# A minibinder against an OmpR/PhoB-type domain

The starting design is a 93-residue minibinder that lays three strands against its target, an OmpR/PhoB-type domain-containing protein from the Terrabacteria group. All structures and outcomes here come from prediction rather than measurement, so real binding may differ.

Target: MYGNEGKIPLTPTEFKLLLTLAAKPGVVYSRLQLLETLEDGILNDERTVDAHISRIRKKIEDDPSDPVYIQTVYGFGYRFGDRL

Starting binder: EEEEEDEDDDDDDVTGKAFIFKIKAKGASTKKIKKFAKYIKKFIKRKNPNSEIEIVLLPDDDGDIRILVIASIDKKELEEILKLLKKFIKKLQ

Backbone model:
Amino acid sequence: MYGNEGKIPLTPTEFKLLLTLAAKPGVVYSRLQLLETLEDGILNDERTVDAHISRIRKKIEDDPSDPVYIQTVYGFGYRFGDRL
Amino acid sequence: EEEEEDEDDDDDDVTGKAFIFKIKAKGASTKKIKKFAKYIKKFIKRKNPNSEIEIVLLPDDDGDIRILVIASIDKKELEEILKLLKKFIKKLQ
């Protein structure tokens, strides 16, 4: 039986960041690389990327403080969780 | 192959949606679930070649499997995915 976590709507920014990470699991993207995927990067900076990741985690992680999907690679950036 | 686009990032038609499904998969074949995920992705792409979709399988702490579908899809496509998932899960039993 499938779960009931259902549909989670994403803002355009959240969708683009999540899709970028999920398309290549295990690949580490710097904050700058993630920022460059956003069309309005001028309105965002590297700290804004952290805020977007936090919002995505609250939407998709069971425990945002112990994330499974979006993982922080300290000193480098973020990657999509995969055990490759 | 770069495209210019016009930025309507606050439209509530949402650029995309994430769908998280947790299935009881104790002892179930992860290989079969991965093949099914590829089938769904191919099915959606055939119906809407411009769609963006990723399907990721992650193990859960309870031995269940999480299926994350990240897609720019509409309500009809969502219902089709759910229908296919229910049918497939039924066959796993």
């Amino acid at each position: 039986m499938y779960g009931n976590e259902g549909k989670i709507p994403l803002t355009p920014t959240e969708f683009k960041l999540l899709l970028t990470l999920a398309a290549k699991p295990g690949v580490v993207y710097s904050r700058l690389q993630l920022l460059e995927t956003l069309e309005d990067g001028i309105l965002n900076d590297e700290r804004t990327v952290d805020a977007h990741i936090s919002r995505i985690r609250k939407k998709i992680e069971d425990d945002p403080s112990d994330p499974v999907y979006i993982q922080t690679v300290y000193g480098f950036g973020y990657r999509f969780g995969d055990r490759l | 192959e770069e495209e210019e686009e016009d930025e309507d990032d606050d439209d509530d038609d949402v650029t995309g949606k994430a769908f998280i499904f947790k299935i009881k998969a104790k002892g179930a074949s992860t290989k079969k679930i991965k093949k099914f995920a590829k089938y769904i992705k191919k099915f959606i792409k055939r119906k809407n070649p411009n769609s963006e979709i990723e399907i990721v399988l992650l193990p859960d702490d309870d031995g269940d499997i999480r299926i994350l579908v990240i897609a720019s899809i509409d309500k009809k496509e969502l219902e089709e995915i759910l229908k296919l998932l229910k049918k497939f899960i039924k066959k796993l039993q």

The binder's first strand pairs with the target's backbone, with Gly16, Ala18 and Ile20 hydrogen-bonding to target Leu10, Ile8 and Gly6, respectively. Its second and third strands cover a largely hydrophobic surface that includes target Phe15, Leu18, Leu19, Ala22, Ala23, Tyr69 and Phe80. At the edge, binder Arg66 forms a salt bridge with target Asp62.

Each candidate is built on, and compared with, the best design up to that point, which I call the template.

## Ala18Val

Ala18Val presumably makes the binder superior to the template, here the starting design. Alanine at this first-strand position touches target Leu10. Valine keeps that contact and the backbone hydrogen bond, and also reaches the side chains of target Ile8 and Ile60. A β-branched residue suits a strand, and its extra methyl groups probably fill spare hydrophobic space. Farther off, binder Leu58 and Pro59 engage the target's C-terminal end. Val18 is carried forward.

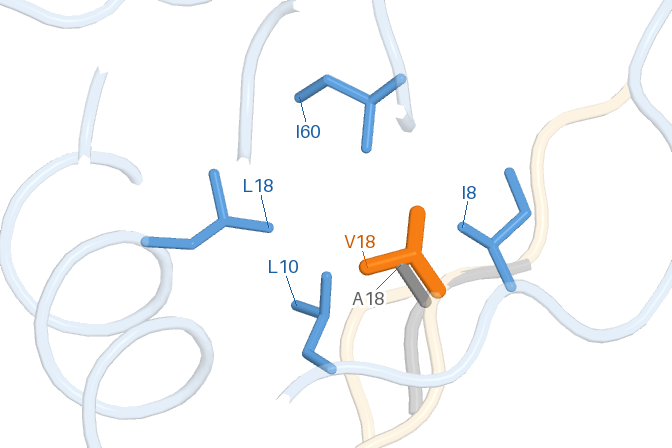
Ala18Val beside target Ile8, Leu10, Leu18 and Ile60, with the old side chain in gray, the new one in orange and target residues in blue. Here and below, any dashes link polar atoms that lie close in one sampled model; the text follows the consensus of the predictions, so the two can differ.

## Val56Tyr, Pro59Tyr and Asp60Ile

The binder with Val56Tyr, Pro59Tyr and Asp60Ile is a much weaker predicted hit than the template. Tyr56, on the second strand, leaves target Ala22 and reaches Pro25, Gly81 and the backbone of Asp82. Meanwhile, binder residues 58, 59 and 60 all let go of target Leu84, and binder Arg66 loses target Tyr69. The added bulk may displace this end of the sheet, though no single substitution can be blamed.

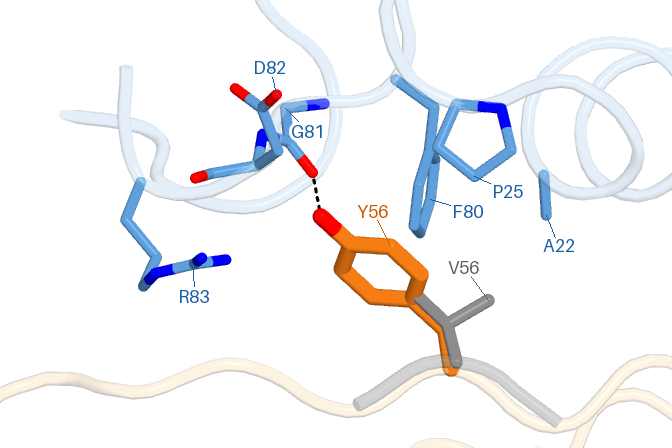
Val56Tyr with target Ala22, Pro25 and Phe80 through Arg83.

## Asp9Asn, Ile20Val and Ile70Val

For Asp9Asn, Ile20Val and Ile70Val, the computed call is worse. Binder residue 9 sits in a loop with no lasting hold on the target. Val20 only grazes target Asn4, which isoleucine rested against, while Val70 on the third strand still meets target Phe15, Leu18 and Leu19. Each valine is one carbon smaller than the residue it replaces, so looser packing is a plausible cause.

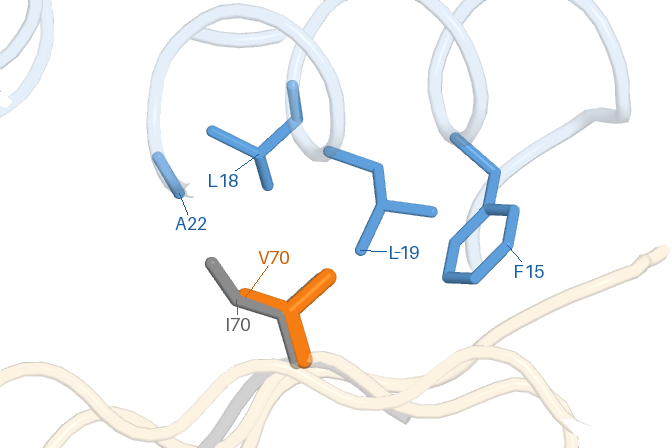
Ile70Val with target Phe15, Leu18, Leu19 and Ala22.

## Lys17Glu, Val56Ile and Ile70Tyr

With Lys17Glu, Val56Ile and Ile70Tyr, the predicted interaction suffers badly. The variant cannot be placed reliably, leaving only the old contacts to reason from. Glu17 ought to relieve the repulsion between binder Lys17 and target Lys7. The other substitutions, however, enlarge side chains already lying against the target's hydrophobic face, and I suspect crowding, particularly from tyrosine at 70.

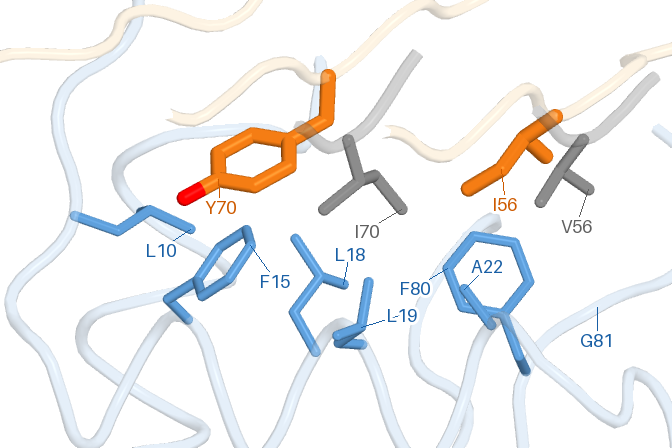
Val56Ile and Ile70Tyr laid onto the template's pose, near target Phe15, Leu18, Leu19, Ala22 and Phe80.

## Phe21Tyr

According to the prediction, Phe21Tyr makes the binder worse at holding the target. The first-strand ring moves from target Glu5 to Asn4, and at the far end binder Leu58 and Asp60 lose target Arg83 and Leu84, respectively. The added hydroxyl gains no hydrogen bond to the target and may nudge the pose in this template. Phenylalanine stays.

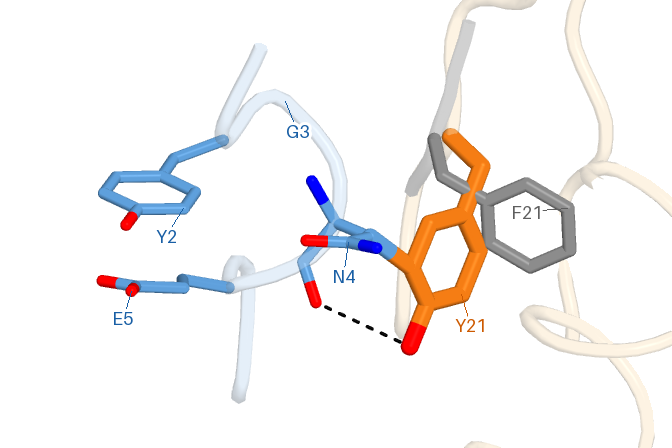
Phe21Tyr beside target Tyr2, Gly3, Asn4 and Glu5.

## Ile20Lys, Val56Ser and Ile70Thr

Applied to the template, Ile20Lys, Val56Ser and Ile70Thr are expected to disfavor binding strongly. No dependable arrangement of the complex emerges. Each of the binder's interface strands trades a hydrophobic side chain for a polar or charged one. Such groups are costly to strip of water, and a surface like target Leu18, Ala22 and Phe80 probably offers them little in return.

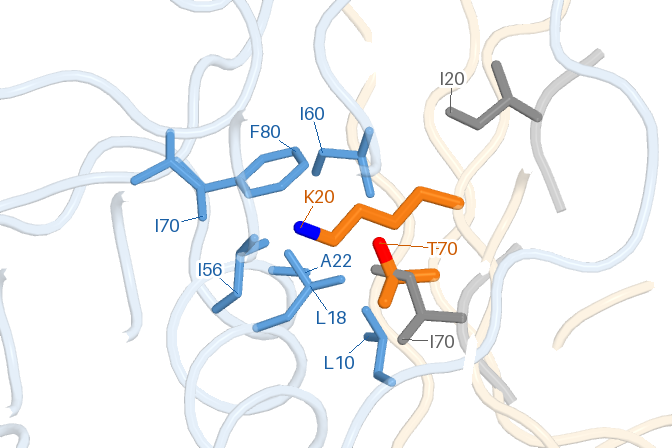
Ile20Lys and Ile70Thr laid onto the template's pose, near target Leu10, Leu18, Ala22, Ile60 and Phe80.

## Leu82Gln

Leu82Gln presumably leaves the binder on par with the template. Leucine, on the binder's second helix, only brushes target Glu5, and glutamine finds no steady partner. Little seems to be lost or gained in this pose, and the substitution is not kept.

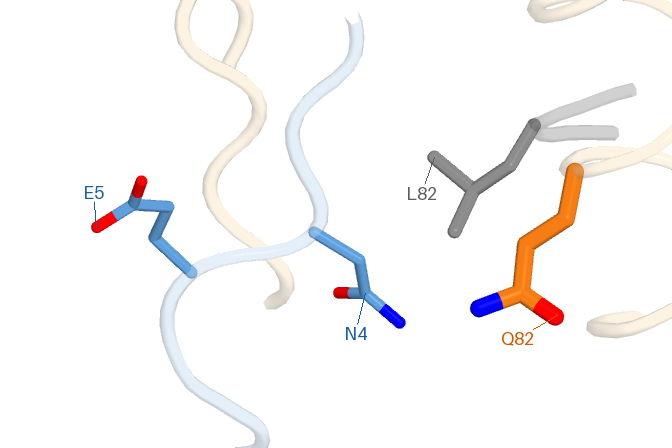
Leu82Gln near target Asn4 and Glu5.

## Val18Leu, Leu57Lys, Leu82Ala and Lys86Glu

The candidate with Val18Leu, Leu57Lys, Leu82Ala and Lys86Glu is predicted to be a far weaker hit. Its position on the target is too uncertain to read. Binder residues 57, 82 and 86 had only glancing contacts, whereas Val18 sat among target Ile8, Leu10 and Ile60. Leucine may be too long for that space, and Glu86 could repel target Glu5, but these effects cannot be separated.

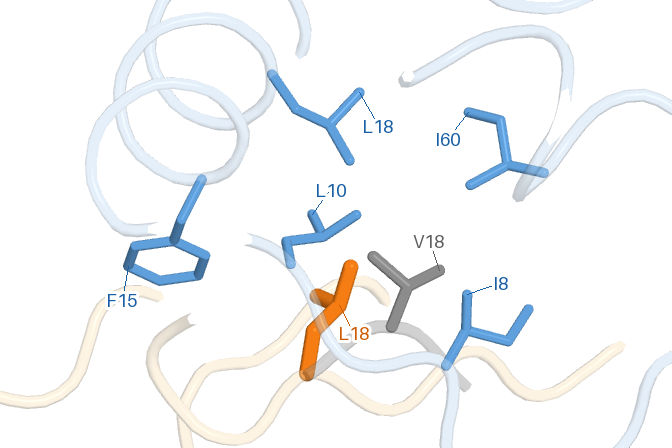
Val18Leu laid onto the template's pose, among target Ile8, Leu10, Phe15, Leu18 and Ile60.

## Gly16Tyr, Phe21Tyr, Lys83Arg and Lys86Arg

For Gly16Tyr, Phe21Tyr, Lys83Arg and Lys86Arg, the predicted verdict is better. Glycine offered only a backbone hydrogen bond to target Leu10; tyrosine keeps it and lays a ring against target Leu10, Pro12 and Phe15. On the second helix, Arg86 turns a marginal contact with target Glu5 into a salt bridge, despite the nearby positive charge of target Lys7.

Binder Arg83 stays clear of the target, and Tyr21 this time remains on target Glu5. Since Phe21Tyr alone was unfavorable, Tyr16 and Arg86 are the likelier contributors. All four substitutions enter the template.

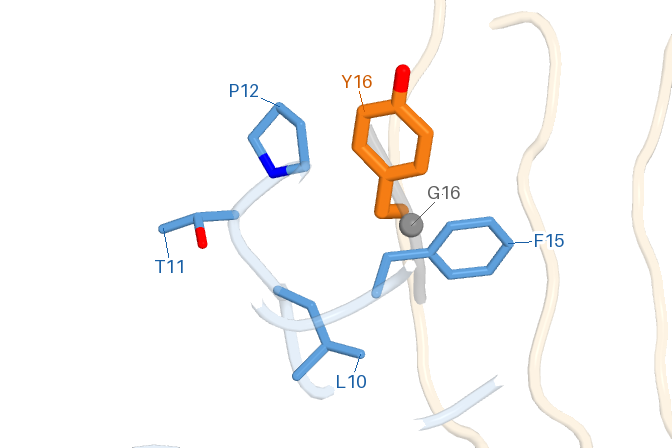
Gly16Tyr with target Leu10, Thr11, Pro12 and Phe15.

## Tyr16Trp, Phe19Thr, Tyr21Lys and Arg86Asn

The modelled interaction suffers greatly with Tyr16Trp, Phe19Thr, Tyr21Lys and Arg86Asn. Trp16 covers the same target residues as tyrosine but loses the backbone bond to Leu10. Thr19 gives up target Lys7 for Gly6 and a hydrogen bond to the Glu5 backbone. Neither Lys21 nor Asn86 holds target Glu5, so the salt bridge disappears. Together these changes appear to loosen the binder along the whole target strand.

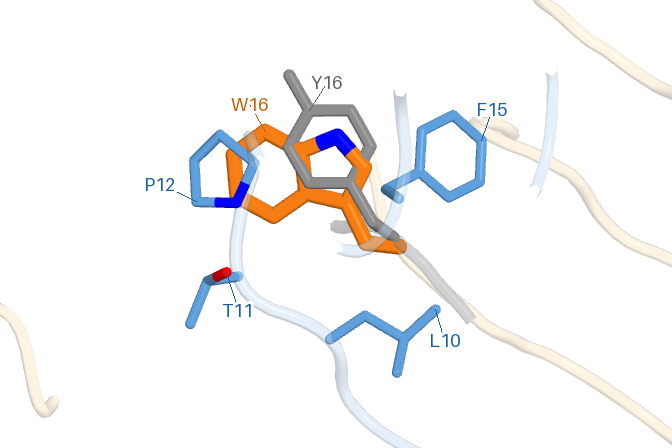
Tyr16Trp with target Leu10, Thr11, Pro12 and Phe15.

## Glu79Arg

The prediction has Glu79Arg making the binder worse at holding the target. Neither side chain at this second-helix position keeps contact with the target, though binder Leu82 loses target Lys7 and binder Leu58 loses target Gly81. Added positive charge near target Lys7 might matter, but the contacts give no direct explanation.

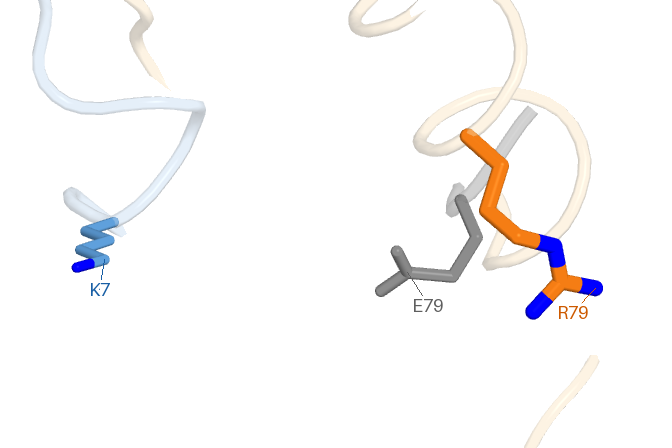
Glu79Arg and target Lys7.

## Glu1Ser, Glu54Val and Leu78Glu

Applied together, Glu1Ser, Glu54Val and Leu78Glu favor binding in the prediction. Binder residues 1 and 78 have no persistent target contact before or after. On the second strand, Glu54 held a carboxylate against nonpolar target Leu19 and Ala23; valine keeps both contacts and adds Ala22. That closer chemical match is the most plausible source of the gain, although it is not tested alone. All three are carried forward.

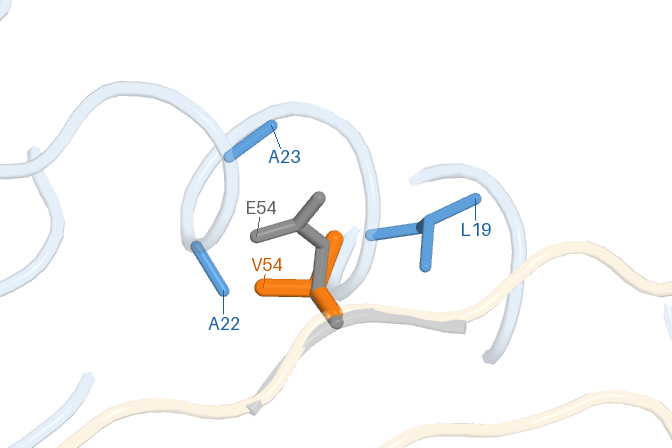
Glu54Val with target Leu19, Ala22 and Ala23.

## Asp6Glu, Lys47Arg and Ala71Val

Asp6Glu, Lys47Arg and Ala71Val presumably make the binder about equal to the template. The first two preserve charge at binder positions away from the interface. Residue 71, on the third strand, only skims target Phe15 as either alanine or valine. A tie fits such peripheral changes, and the template stands.

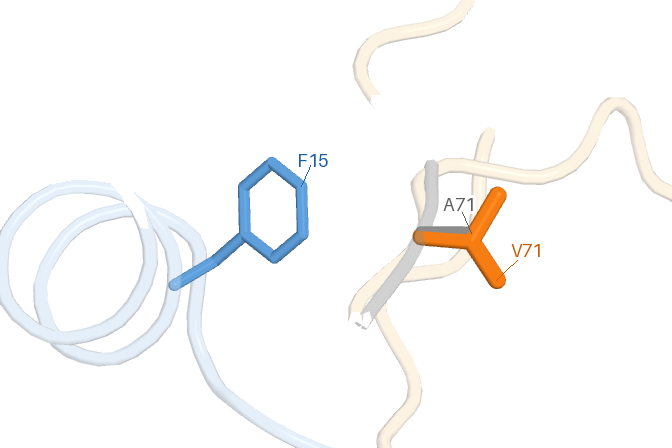
Ala71Val near target Phe15.

## Tyr21His, Val54Met and Pro59Gln

The binder carrying Tyr21His, Val54Met and Pro59Gln is a weaker hit in the prediction. His21 loses the contact tyrosine had with target Gly3, and Gln59 touches target Leu84 without proline's backbone hydrogen bond to it. Met54 meets the same target residues as valine, but nearby binder Glu52 comes off target Phe15 and Leu19. The longer methionine may prop the sheet away, though the other losses could matter as much.

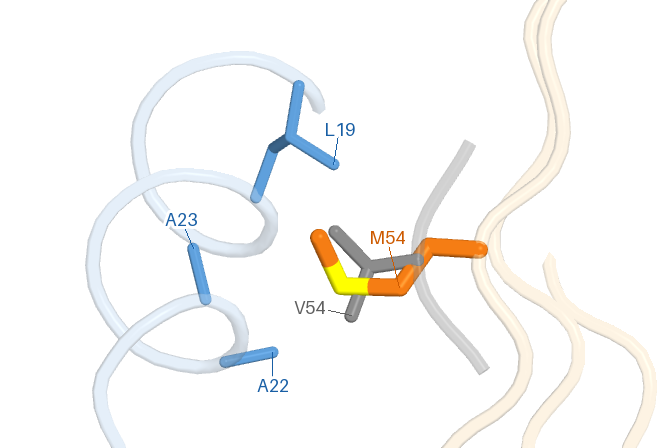
Val54Met with target Leu19, Ala22 and Ala23.

## Lys17Ile, Ala71Val and Leu82Gln

For Lys17Ile, Ala71Val and Leu82Gln, the computed call is better. Ile17 removes a positive charge near target Lys7 and touches the target strand only lightly, while Val71 remains marginal. Gln82 now hydrogen-bonds to target Glu5 and Lys7, where leucine merely grazed Gly6. The strand pairing also lengthens, with binder Ile20 and Lys22 bonding to the backbone of target Gly6 and Asn4.

Leu82Gln made no difference in an earlier template, so any benefit probably depends on its surroundings, perhaps including Ile17. All three substitutions are kept.

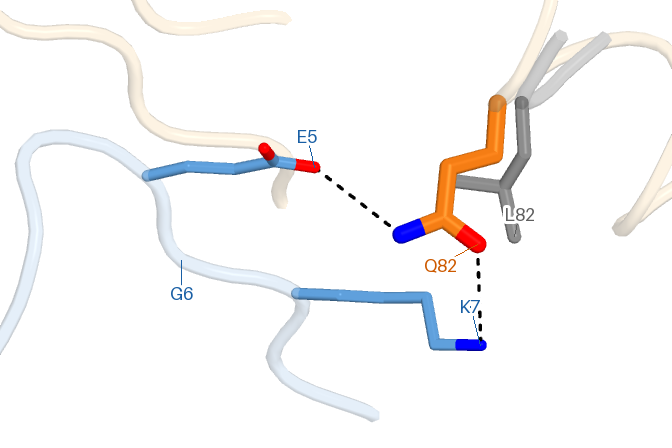
Leu82Gln with target Glu5, Gly6 and Lys7.

## Lys34Arg, Lys47Arg and Ile53Leu

The predicted interaction is essentially unaffected by Lys34Arg, Lys47Arg and Ile53Leu. Both arginines sit on the binder's first helix without engaging the target, and second-strand Leu53 brushes target Leu19 just as isoleucine did. These conservative exchanges seem to offer the target little that is new, and none is kept.

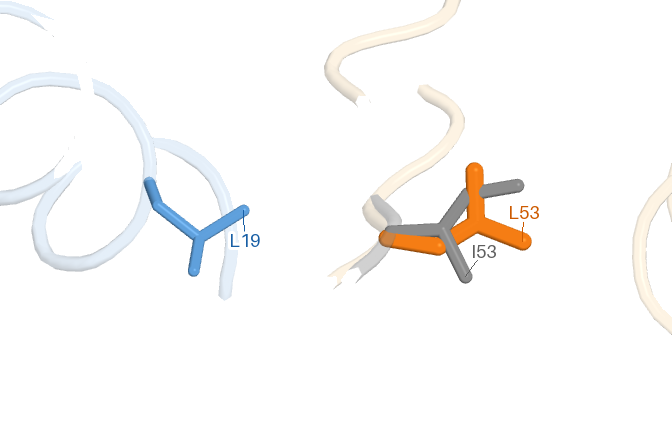
Ile53Leu near target Leu19.

## Tyr16His, Ala25Gly and Pro59Leu

According to the prediction, Tyr16His, Ala25Gly and Pro59Leu leave the binder no better or worse at holding the target. His16 keeps the backbone bond and still lies against target Pro12 and Phe15, though it no longer covers Leu10. Gly25 is in a loop off the interface. Leu59 trades the backbone bond to target Leu84 for a side-chain contact. A smaller ring at 16 thus appears tolerable, and the template is unchanged.

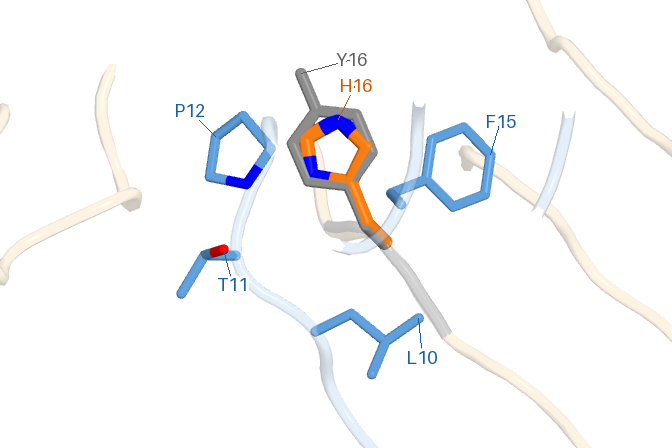
Tyr16His with target Leu10, Thr11, Pro12 and Phe15.

## Tyr16Val, Lys22Ser, Pro59Ala and Arg66Val

Applied to the template, Tyr16Val, Lys22Ser, Pro59Ala and Arg66Val are predicted to disfavor binding heavily. No trustworthy binding mode is found. Val16 has no ring to offer target Pro12 and Phe15, and Val66 can make neither arginine's salt bridge to target Asp62 nor its hydrogen bond to Tyr69. Binder residues 22 and 59 also sat at backbone links to target Asn4 and Leu84. Altering so many anchors at once probably explains the result.

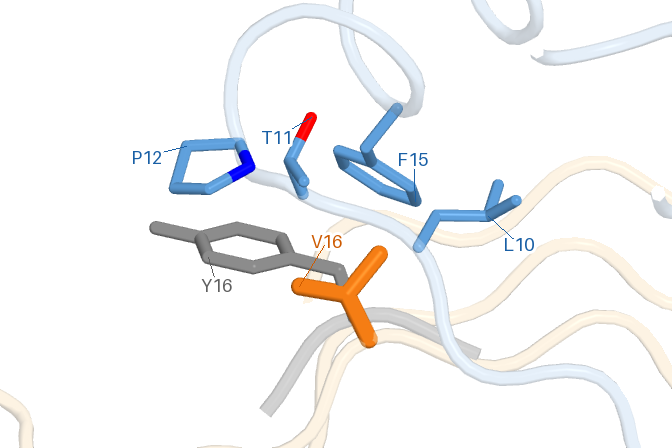
Tyr16Val with target Leu10, Thr11, Pro12 and Phe15.

## What this target wants from a binder

The best design overall is the template completed by Lys17Ile, Ala71Val and Leu82Gln. Its predicted binding is far better than that of the starting design, and its interface is modelled with confidence.

Final binder: SEEEEDEDDDDDDVTYIVFIYKIKAKGASTKKIKKFAKYIKKFIKRKNPNSEIVIVLLPDDDGDIRILVIVSIDKKEEEEIQRLLRKFIKKLQ

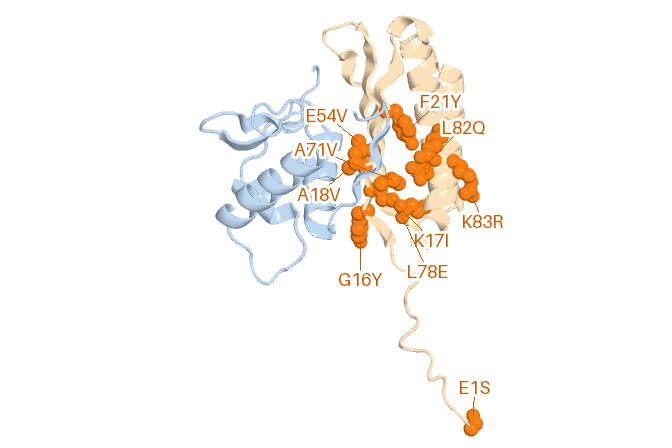
The whole final complex, with the target in pale blue, the binder in pale orange and side chains that differ from the start as orange spheres.

The predictions favor a first strand that pairs through binder positions 16, 18, 20 and 22 with target Leu10, Ile8, Gly6 and Asn4. Along it, they favor valine at 18, the one gain traced to a single substitution, and a ring such as tyrosine or histidine at 16, over target Pro12 and Phe15.

Against the target's hydrophobic face, they favor moderately sized aliphatic side chains: binder Ile20, Val54, Val56, Leu58, Leu68 and Ile70. Polar residues fit at the rim, where binder Arg66 meets target Asp62 and Tyr69, Glu52 meets target Lys16, and Glu78, Gln82 and Arg86 complement target Glu5 and Lys7.

The predictions argue against enlarging, shrinking or adding polarity to binder positions 56 and 70, although those changes were only seen in combination with others. They also argue against giving up the strand pairing or the charged anchors at 66 and 86, and perhaps against extra positive charge near target Lys7. Conservative exchanges away from the interface are expected to achieve little.